The starting design was a 67-residue helical minibinder set against a 4'-phosphopantetheinyl transferase superfamily protein from Epidermidibacterium keratini, possibly a single domain of it.

Target: MMPDVRWYDDSRRTTDVLREHVAAVWDVEPATVTTGHLCARCGASAHGRPWARLSTGDDVPVSASHAGGHLVTAVGGHGAIGIDIEVITDVDRAFDPSLVLADDEYADTPAERAALWCGKEAVLKATGRGLDAPMTGVRLADWDVRTLPAPQGMWASLAVVDPLRPGGAGAAAPGPATA

Starting design: NILEELGISKEQVENMKQKEILEAGWEVLKIELKAENPEATDEDVRLAVASFGSPSEVHYHLQKMYQ

Computed backbone of the complex, before any changes:
Amino acid sequence: MMPDVRWYDDSRRTTDVLREHVAAVWDVEPATVTTGHLCARCGASAHGRPWARLSTGDDVPVSASHAGGHLVTAVGGHGAIGIDIEVITDVDRAFDPSLVLADDEYADTPAERAALWCGKEAVLKATGRGLDAPMTGVRLADWDVRTLPAPQGMWASLAVVDPLRPGGAGAAAPGPATA
Amino acid sequence: NILEELGISKEQVENMKQKEILEAGWEVLKIELKAENPEATDEDVRLAVASFGSPSEVHYHLQKMYQ
């Protein structure tokens, strides 16, 4: 099953949106879905990614991204997932080739820079390595990264990690233990 | 606001380059985690920072601190 992707206004709370999105995909009432978010306060030790849990106790793969006044969420699939959206000109401004490019990559235009940045962001989210792994260590050619339709001036990428791939994250990130 | 205590203005956050996002993000998230959990180890901080998933999500977090 491919992840389902939805776009929302950035004014919406991510956890509320994820709950509604998961509920729609699983055809359940939103009130039966528990969601959480990255929280530095709790020191989430395993993965720290957004998580969602069905009333059955099952965790569901989820990812979310904010840019350009948009919130996008991805739900489902058989492995870990990561989604990233970016405003192309913002990426171009922030882009440092020495921090992004692997040896066999190049990005000379704003769109090329956004594509590499956005794809690598999605991979880092999917693998759960986040800021601990440099973008230079993520060769996009090695990963299942897909370009998604995006509003004008933006780029959107979805990464899907096979749970059997070495170095990839497993299934959905676990939520907190139940009381 | 932690950013103000670190001397980082809203304008500086909006114009951050990748290296600045990583450096400021590390410092801010470390301070936030230690305030919530004084017994947190450096490894706990590293894992918490990694849990943001990406530099762009850290940058978004920093921007929200001024909203």
């Amino acid at each position: 099953m491919m992840p389902d992707v939805r776009w929302y206004d950035d004014s919406r709370r991510t956890t509320d949106v994820l709950r509604e999105h998961v509920a729609a995909v699983w055809d359940v009432e939103p009130a039966t879905v528990t969601t959480g978010h990255l929280c530095a306060r709790c020191g989430a030790s395993a993965h720290g990614r957004p998580w969602a849990r069905l009333s059955t106790g099952d965790d569901v793969p989820v990812s979310a991204s904010h840019a350009g006044g948009h919130l996008v969420t991805a739900v489902g699939g058989h492995g870990a997932i990561g989604i990233d959206i970016e405003v192309i000109t913002d990426v171009d401004r922030a882009f440092d080739p020495s921090l992004v490019l692997a040896d066999d990559e190049y990005a000379d235009t704003p769109a090329e820079r956004a594509a590499l940045w956005c794809g690598k962001e999605a991979v880092l989210k999917a693998t759960g390595r986040g800021l601990d792994a440099p973008m230079t260590g993520v060769r996009l050619a090695d990963w299942d990264v897909r370009t998604l339709p995006a509003p004008q001036g933006m780029w959107a990428s979805l990464a899907v990690v096979d749970p059997l791939r070495p170095g990839g994250a497993g299934a959905a990130a676990p939520g907190p233990a139940t009381a | 606001n932690i950013l103000e205590e670190l001397g980082i203005s809203k304008e500086q956050v909006e114009n951050m380059k990748q290296k600045e996002i990583l450096e400021a993000g590390w410092e801010v998230l470390k301070i936030e985690l230690k305030a919530e959990n004084p017994e947190a180890t450096d490894e706990d901080v590293r894992l918490a920072v990694a849990s943001f998933g990406s530099p762009s999500e850290v940058h978004y977090h920093l921007q929200k601190m001024y909203q």

All structures and binding outcomes described here were computed, not measured.

Binder K17 and Q18 hydrogen-bonded to the backbone of target R93 and A94, with Q18 resting against target L99 and W117. From the binder's fourth helix, R46 formed a salt bridge with target D132. In its fifth, P55 and V58 lay against target L131, S56 hydrogen-bonded to target E86, W117 and E121, and Y60 reached target D10 and H66. Binder E57 sat between opposite charges, target K125 and D84. This design was the first baseline, the running best from which each candidate was made and against which it was compared.

## Candidate 1

Changing E to I at position 32, in the binder's third helix, was predicted to weaken binding. Neither residue made steady contact with the target, so the contacts did not explain the result. The edit was dropped.

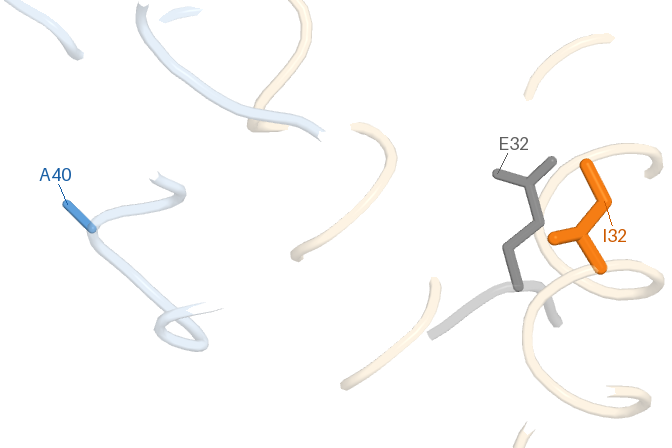
E to I at position 32 near target A40, with the old side chain in gray, the new one in orange and the target in blue. Throughout, dashed lines are the polar contacts of just the one model drawn; a bond that most other predictions lack is treated as absent in the text.

## Candidate 2

With M to I at loop position 16, the candidate underperformed badly in silico and was discarded. The methionine had only grazed target A94, yet the variant could not be placed reliably. A side chain branched near the backbone may have suited this loop poorly.

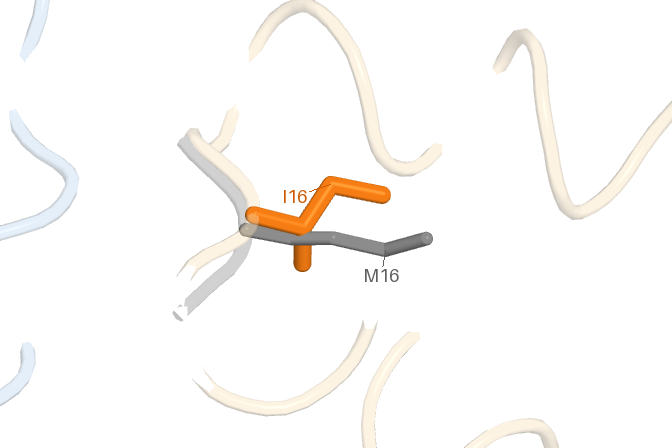
M to I at position 16, overlaid on the earlier pose, with no target residue near enough to draw.

## Candidate 3

The edit S to N at position 51, in the fourth helix, was expected to enhance affinity and became part of the baseline. Serine had skimmed target L38, G48 and R49, whereas the longer asparagine rested against target R41. Binder Q18 and G53 gained hydrogen bonds to the backbone of target D96 and L131, respectively. These gains may have outweighed the lost salt bridges of binder R46 and E57, especially as E57 also left the like-charged target D84.

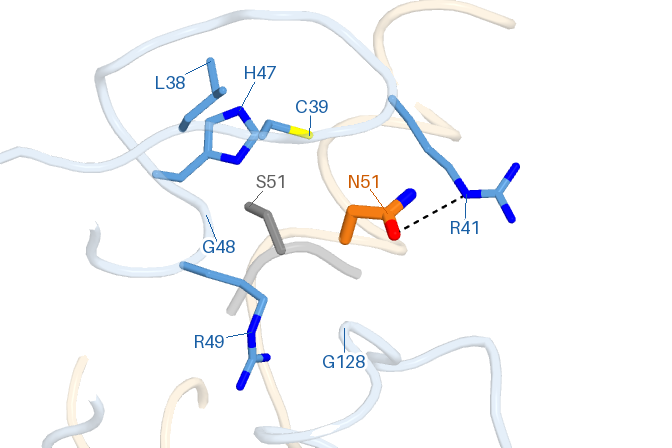
S to N at position 51, with target residues including L38, R41, G48 and R49.

## Candidate 4

Combining E to D at position 36 with V to M at position 49 gave a candidate predicted to bind more weakly. D36 formed a salt bridge with target R41, and M49 pressed against target L131, which valine had hardly reached. However, the pose shifted, and binder W26 and A50 lost their contacts with L131. The new contacts may have come at the expense of established ones, and neither edit was kept.

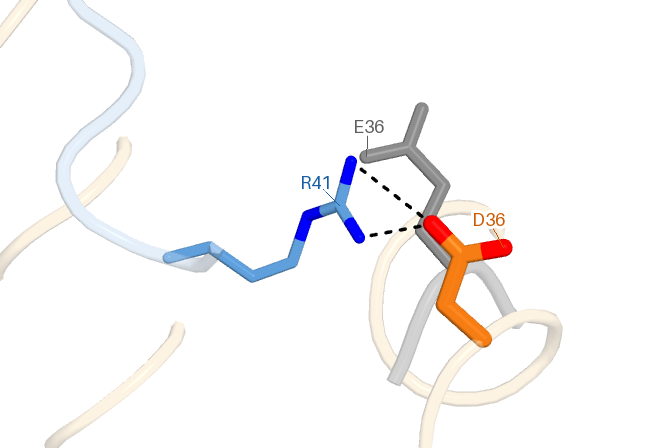
E to D at position 36 beside target R41, with the old binder overlaid on the new pose.

## Candidate 5

Shortening E to D at position 14, in the second helix, outperformed the baseline in silico and was carried forward. Glutamate had only brushed target R93, while D14 hydrogen-bonded to it through its own backbone. The shorter side chain, with the same charge, may have let the main chain settle closer.

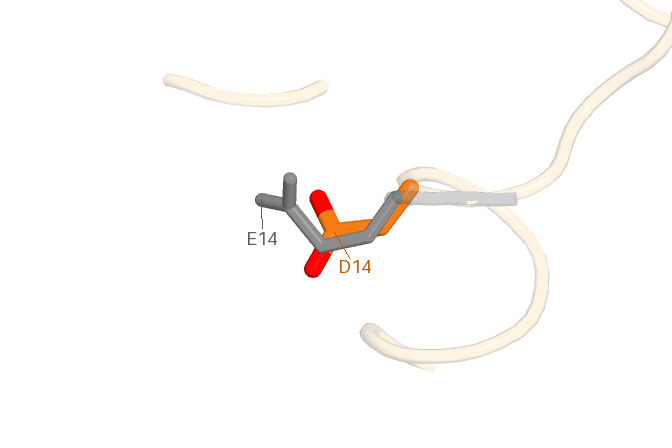
E to D at position 14, with no target residue close enough to be shown.

## Candidate 6

Together, K to T at position 17 and Y to R at position 60 were expected to reduce affinity sharply. R60 replaced the tyrosine's hydrogen bond to target D10 with a salt bridge and hydrogen-bonded to target H66. T17 lost the lysine's light contact with target R93, and binder S54 left target L124. These small losses did not clearly account for the drop, and both edits were rejected.

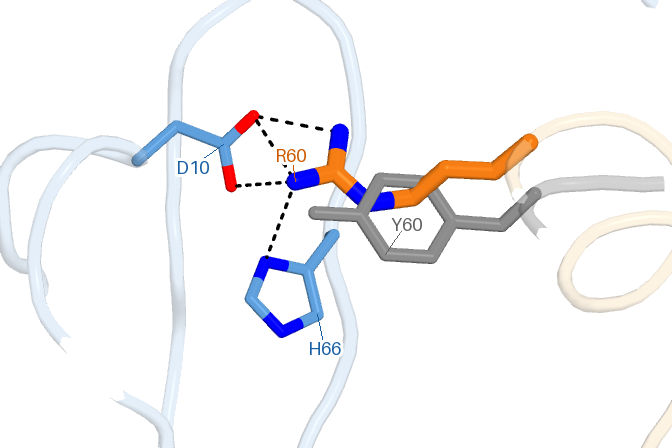
Y to R at position 60, with target D10 and H66.

## Candidate 7

The edit K to R at position 30, in the third helix, underperformed in silico and was not retained. Neither side chain engaged the target steadily, and binder E57 even regained its salt bridge with target K125. The contacts offered no explanation.

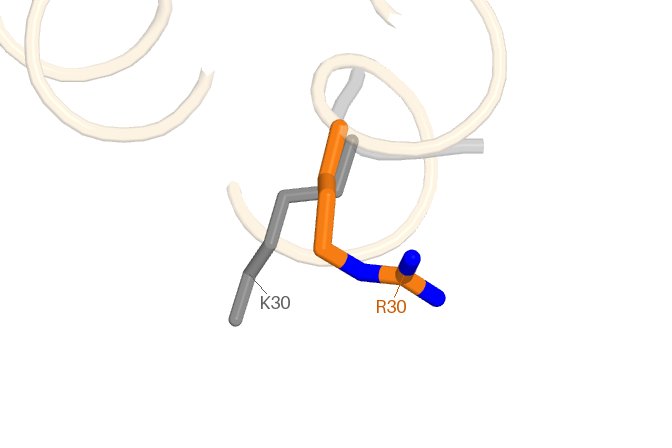
K to R at position 30, with no target residue within drawing range.

## Candidate 8

Weaker binding was predicted for F to H at position 52 paired with E to D at position 57. H52 lay against target H47, as phenylalanine had. D57 formed a salt bridge with target K125 but also sat near target D84, where repulsion may have offset the attraction. Binder N51 lost target R41 as well. The two edits could not be separated, and the baseline stood.

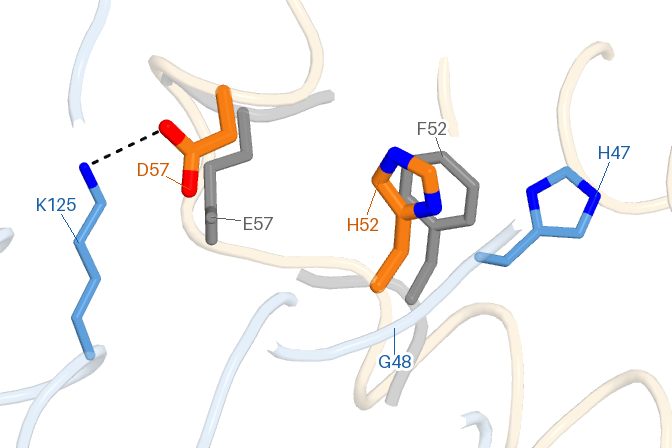
F to H at position 52 and E to D at position 57, with target H47, G48 and K125.

## Candidate 9

A candidate carrying L to A at position 47 and E to V at position 57 was predicted to bind far more weakly, and no trustworthy pose emerged. Leucine had rested against target R41 and glutamate against target K125. Shortening both may have removed support at separate parts of the site. Both edits were abandoned.

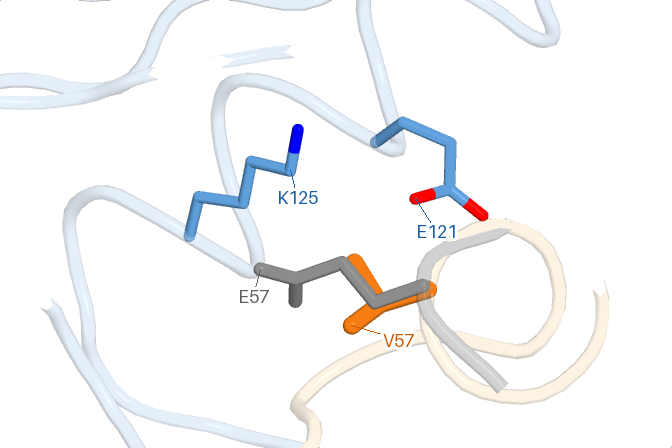
E to V at position 57, overlaid on the earlier pose, with target E121 and K125.

## Candidate 10

The pairing of A to N at position 50 and Y to I at position 60 was expected to enhance affinity, and both edits entered the baseline. N50 kept alanine's backbone hydrogen bond with target L131, while its amide added bonds to the backbone of target L131 and D132 and to the D132 side chain. I60 gave up the bond to target D10 and only skimmed target H66 and A67.

The pose shifted, bringing binder S54 and P55 against target E121, while binder D44 replaced L47 and N51 as the partner of target R41. The N50 network was a plausible source of the gain, but neither edit was tested alone.

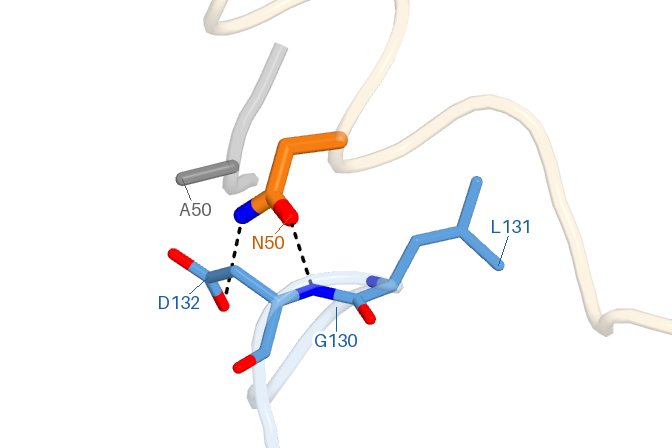
A to N at position 50, with target G130, L131 and D132.

## Candidate 11

Enlarging V to F at position 49, in the fourth helix, underperformed by a wide margin in silico and was dropped. The ring reached target L131, but binder W26 and V58 lost their hold on that residue. As with methionine in candidate 4, a larger side chain here appeared to displace the leucine's existing partners.

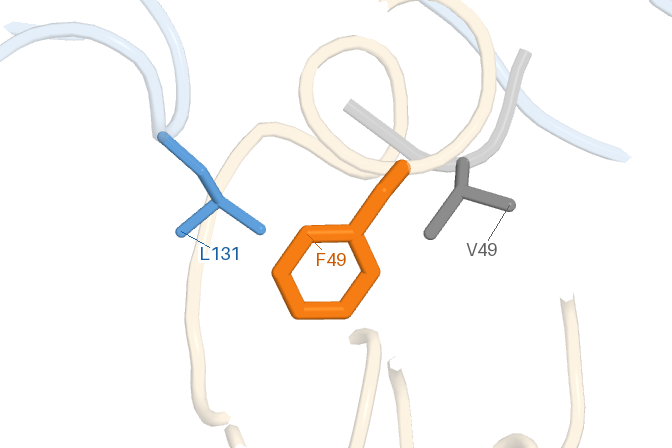
V to F at position 49, with target L131.

## Candidate 12

A large loss of affinity was predicted for L to M at position 29, in the third helix. Leucine had no steady target contact, and methionine only grazed target L131. Elsewhere, binder Q18, D44 and E57 lost polar bonds to target D96, R41 and H66, respectively, suggesting an indirect effect through the binder's own packing. Leucine was retained.

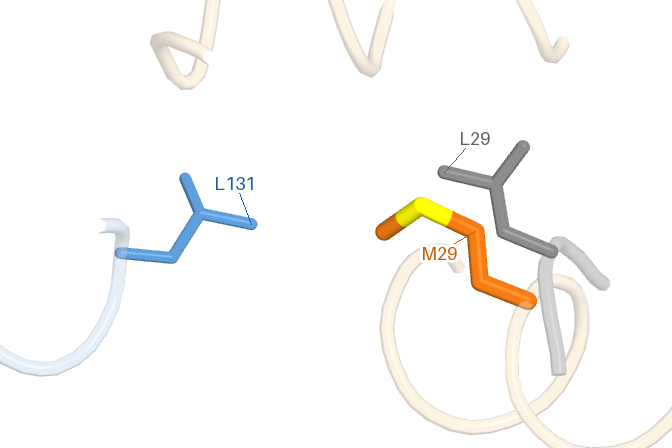
L to M at position 29, with target L131.

## Candidate 13

On its own, E to D at position 57 was expected to reduce affinity severely and was rejected. In this baseline, glutamate lay against target H66 and hydrogen-bonded to its backbone, whereas the aspartate variant had no dependable placement. Along with candidates 8 and 9, this suggested that the position needed reach, and that charge alone was insufficient.

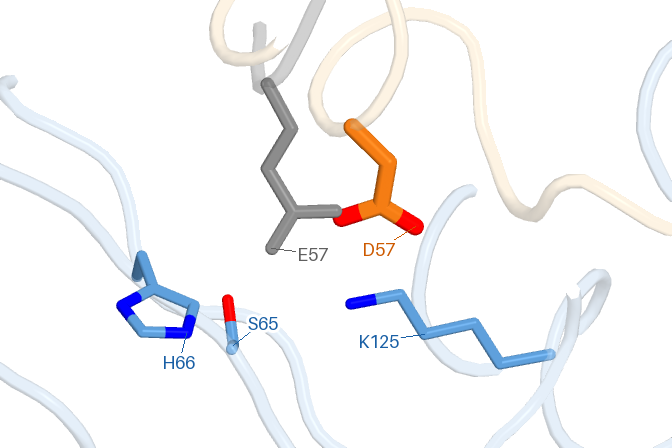
E to D at position 57, with target S65, H66 and K125.

## Candidate 14

Replacing K with G at loop position 17 gave a candidate predicted to bind much more weakly. Lysine had hydrogen-bonded to the backbone of target R93, while glycine kept only a faint contact with target A94. Like threonine in candidate 6, it probably lacked the length to reach R93. The baseline kept its lysine.

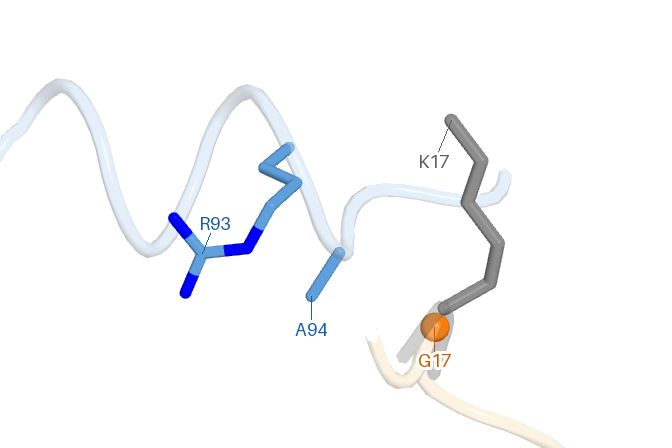
K to G at position 17, with target R93 and A94.

## Candidate 15

The edit D to F at position 14 underperformed markedly in silico and was set aside. The backbone hydrogen bond to target R93 gave way to a glancing contact, and binder E57 lost its bond to the target H66 backbone. Both glutamate and phenylalanine lacked the R93 bond, consistent with a preference for the compact aspartate.

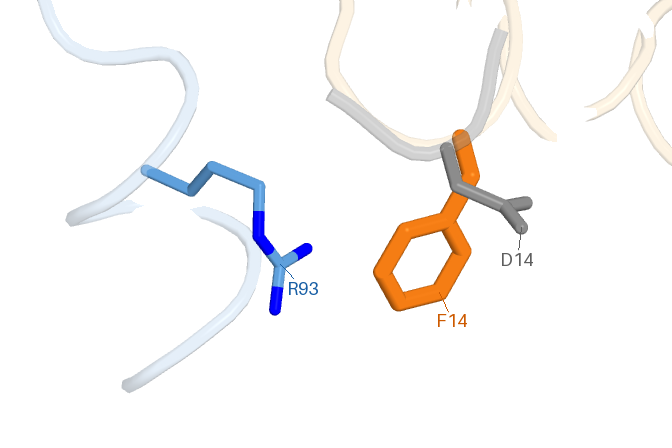
D to F at position 14, with target R93.

## Candidate 16

Much weaker binding was predicted for H to N at position 59, in the fifth helix, and the variant's position on the target was uncertain. Histidine had made only marginal contact with target R93, too little to explain so large an effect. The edit was not carried forward.

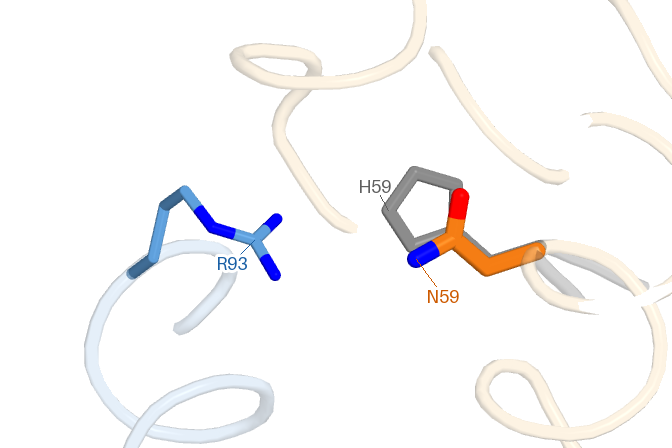
H to N at position 59, overlaid on the earlier pose, with target R93.

## Candidate 17

Changing G to V at loop position 53 was expected to reduce affinity substantially, so glycine stayed. It had lain just within reach of target L131, whereas valine leaned against target K125. Binder N51, S54 and P55 gained contacts, but E57 lost its bond to the target H66 backbone. The loop may have needed glycine's small size or conformational freedom.

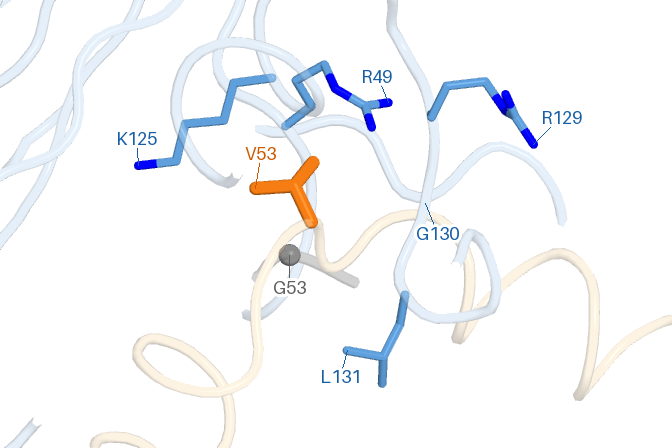
G to V at position 53, with the old binder overlaid on the new pose and target residues including K125 and L131.

## Candidate 18

With P to I at position 55, at the start of the fifth helix, the candidate was predicted to bind more tightly and was adopted. Proline had rested against target E121 and L131. Isoleucine instead met target W117 and hydrogen-bonded to E121 through its backbone, plausibly using the amide hydrogen that proline lacks. Binder K17, L22 and N37 gained contacts with target A94, L131 and C42, respectively, although Q18 lost its bond to target D96.

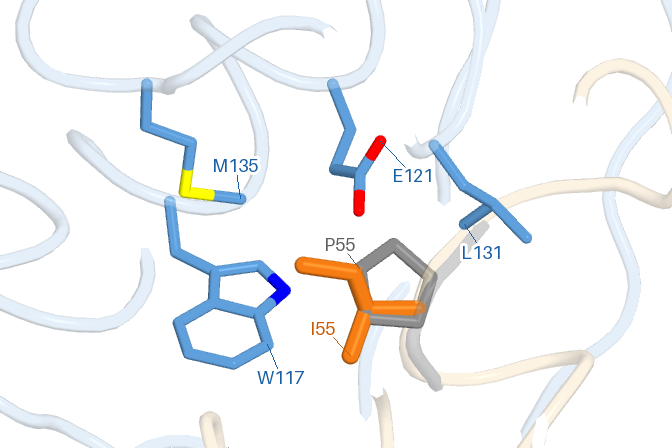
P to I at position 55, with target W117, E121, L131 and M135.

## Final design

Candidate 18 was the best overall, with a confidently modelled interface and much tighter predicted binding than the start. It carried E to D at position 14, A to N at 50, S to N at 51, P to I at 55 and Y to I at 60.

Final sequence: NILEELGISKEQVDNMKQKEILEAGWEVLKIELKAENPEATDEDVRLAVNNFGSISEVHIHLQKMYQ

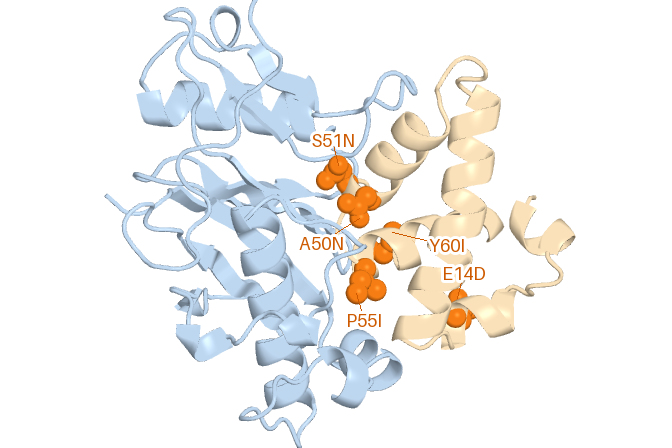
The final complex, with the target in pale blue, the binder in pale orange and side chains that differ from the start as orange spheres.

## What the target wanted

The predictions favored hydrogen bonds, many involving backbone atoms, around a nonpolar patch. Target R93 and A94 were best served by a compact D14 and a long K17, alongside Q18 and H59. The target loop from G130 to D132 suited the amide of binder N50, introduced together with I60, and the positive charge of R46. Target L131 was covered by binder L22, W26 and V58, while L33, N37 and A48 gathered around target C42 and F52 met target H47. Asparagine was preferred to serine at binder position 51, although its contact with target R41 did not last.

In the binder's fifth helix, the predictions favored a nonpolar residue with a free backbone amide at 55 for target W117 and E121, and a full-length glutamate at 57 for target H66. The hydroxyl of S56 engaged target E86 but was never varied.

The predictions disfavored added bulk at binder positions 14, 49 and 53, shorter side chains at 17 and 57, and the edits tried at 16, 29, 30, 32 and 59 despite little or no target contact there at the time. A new salt bridge was a poor guide to predicted affinity, since several candidates gained one and still underperformed.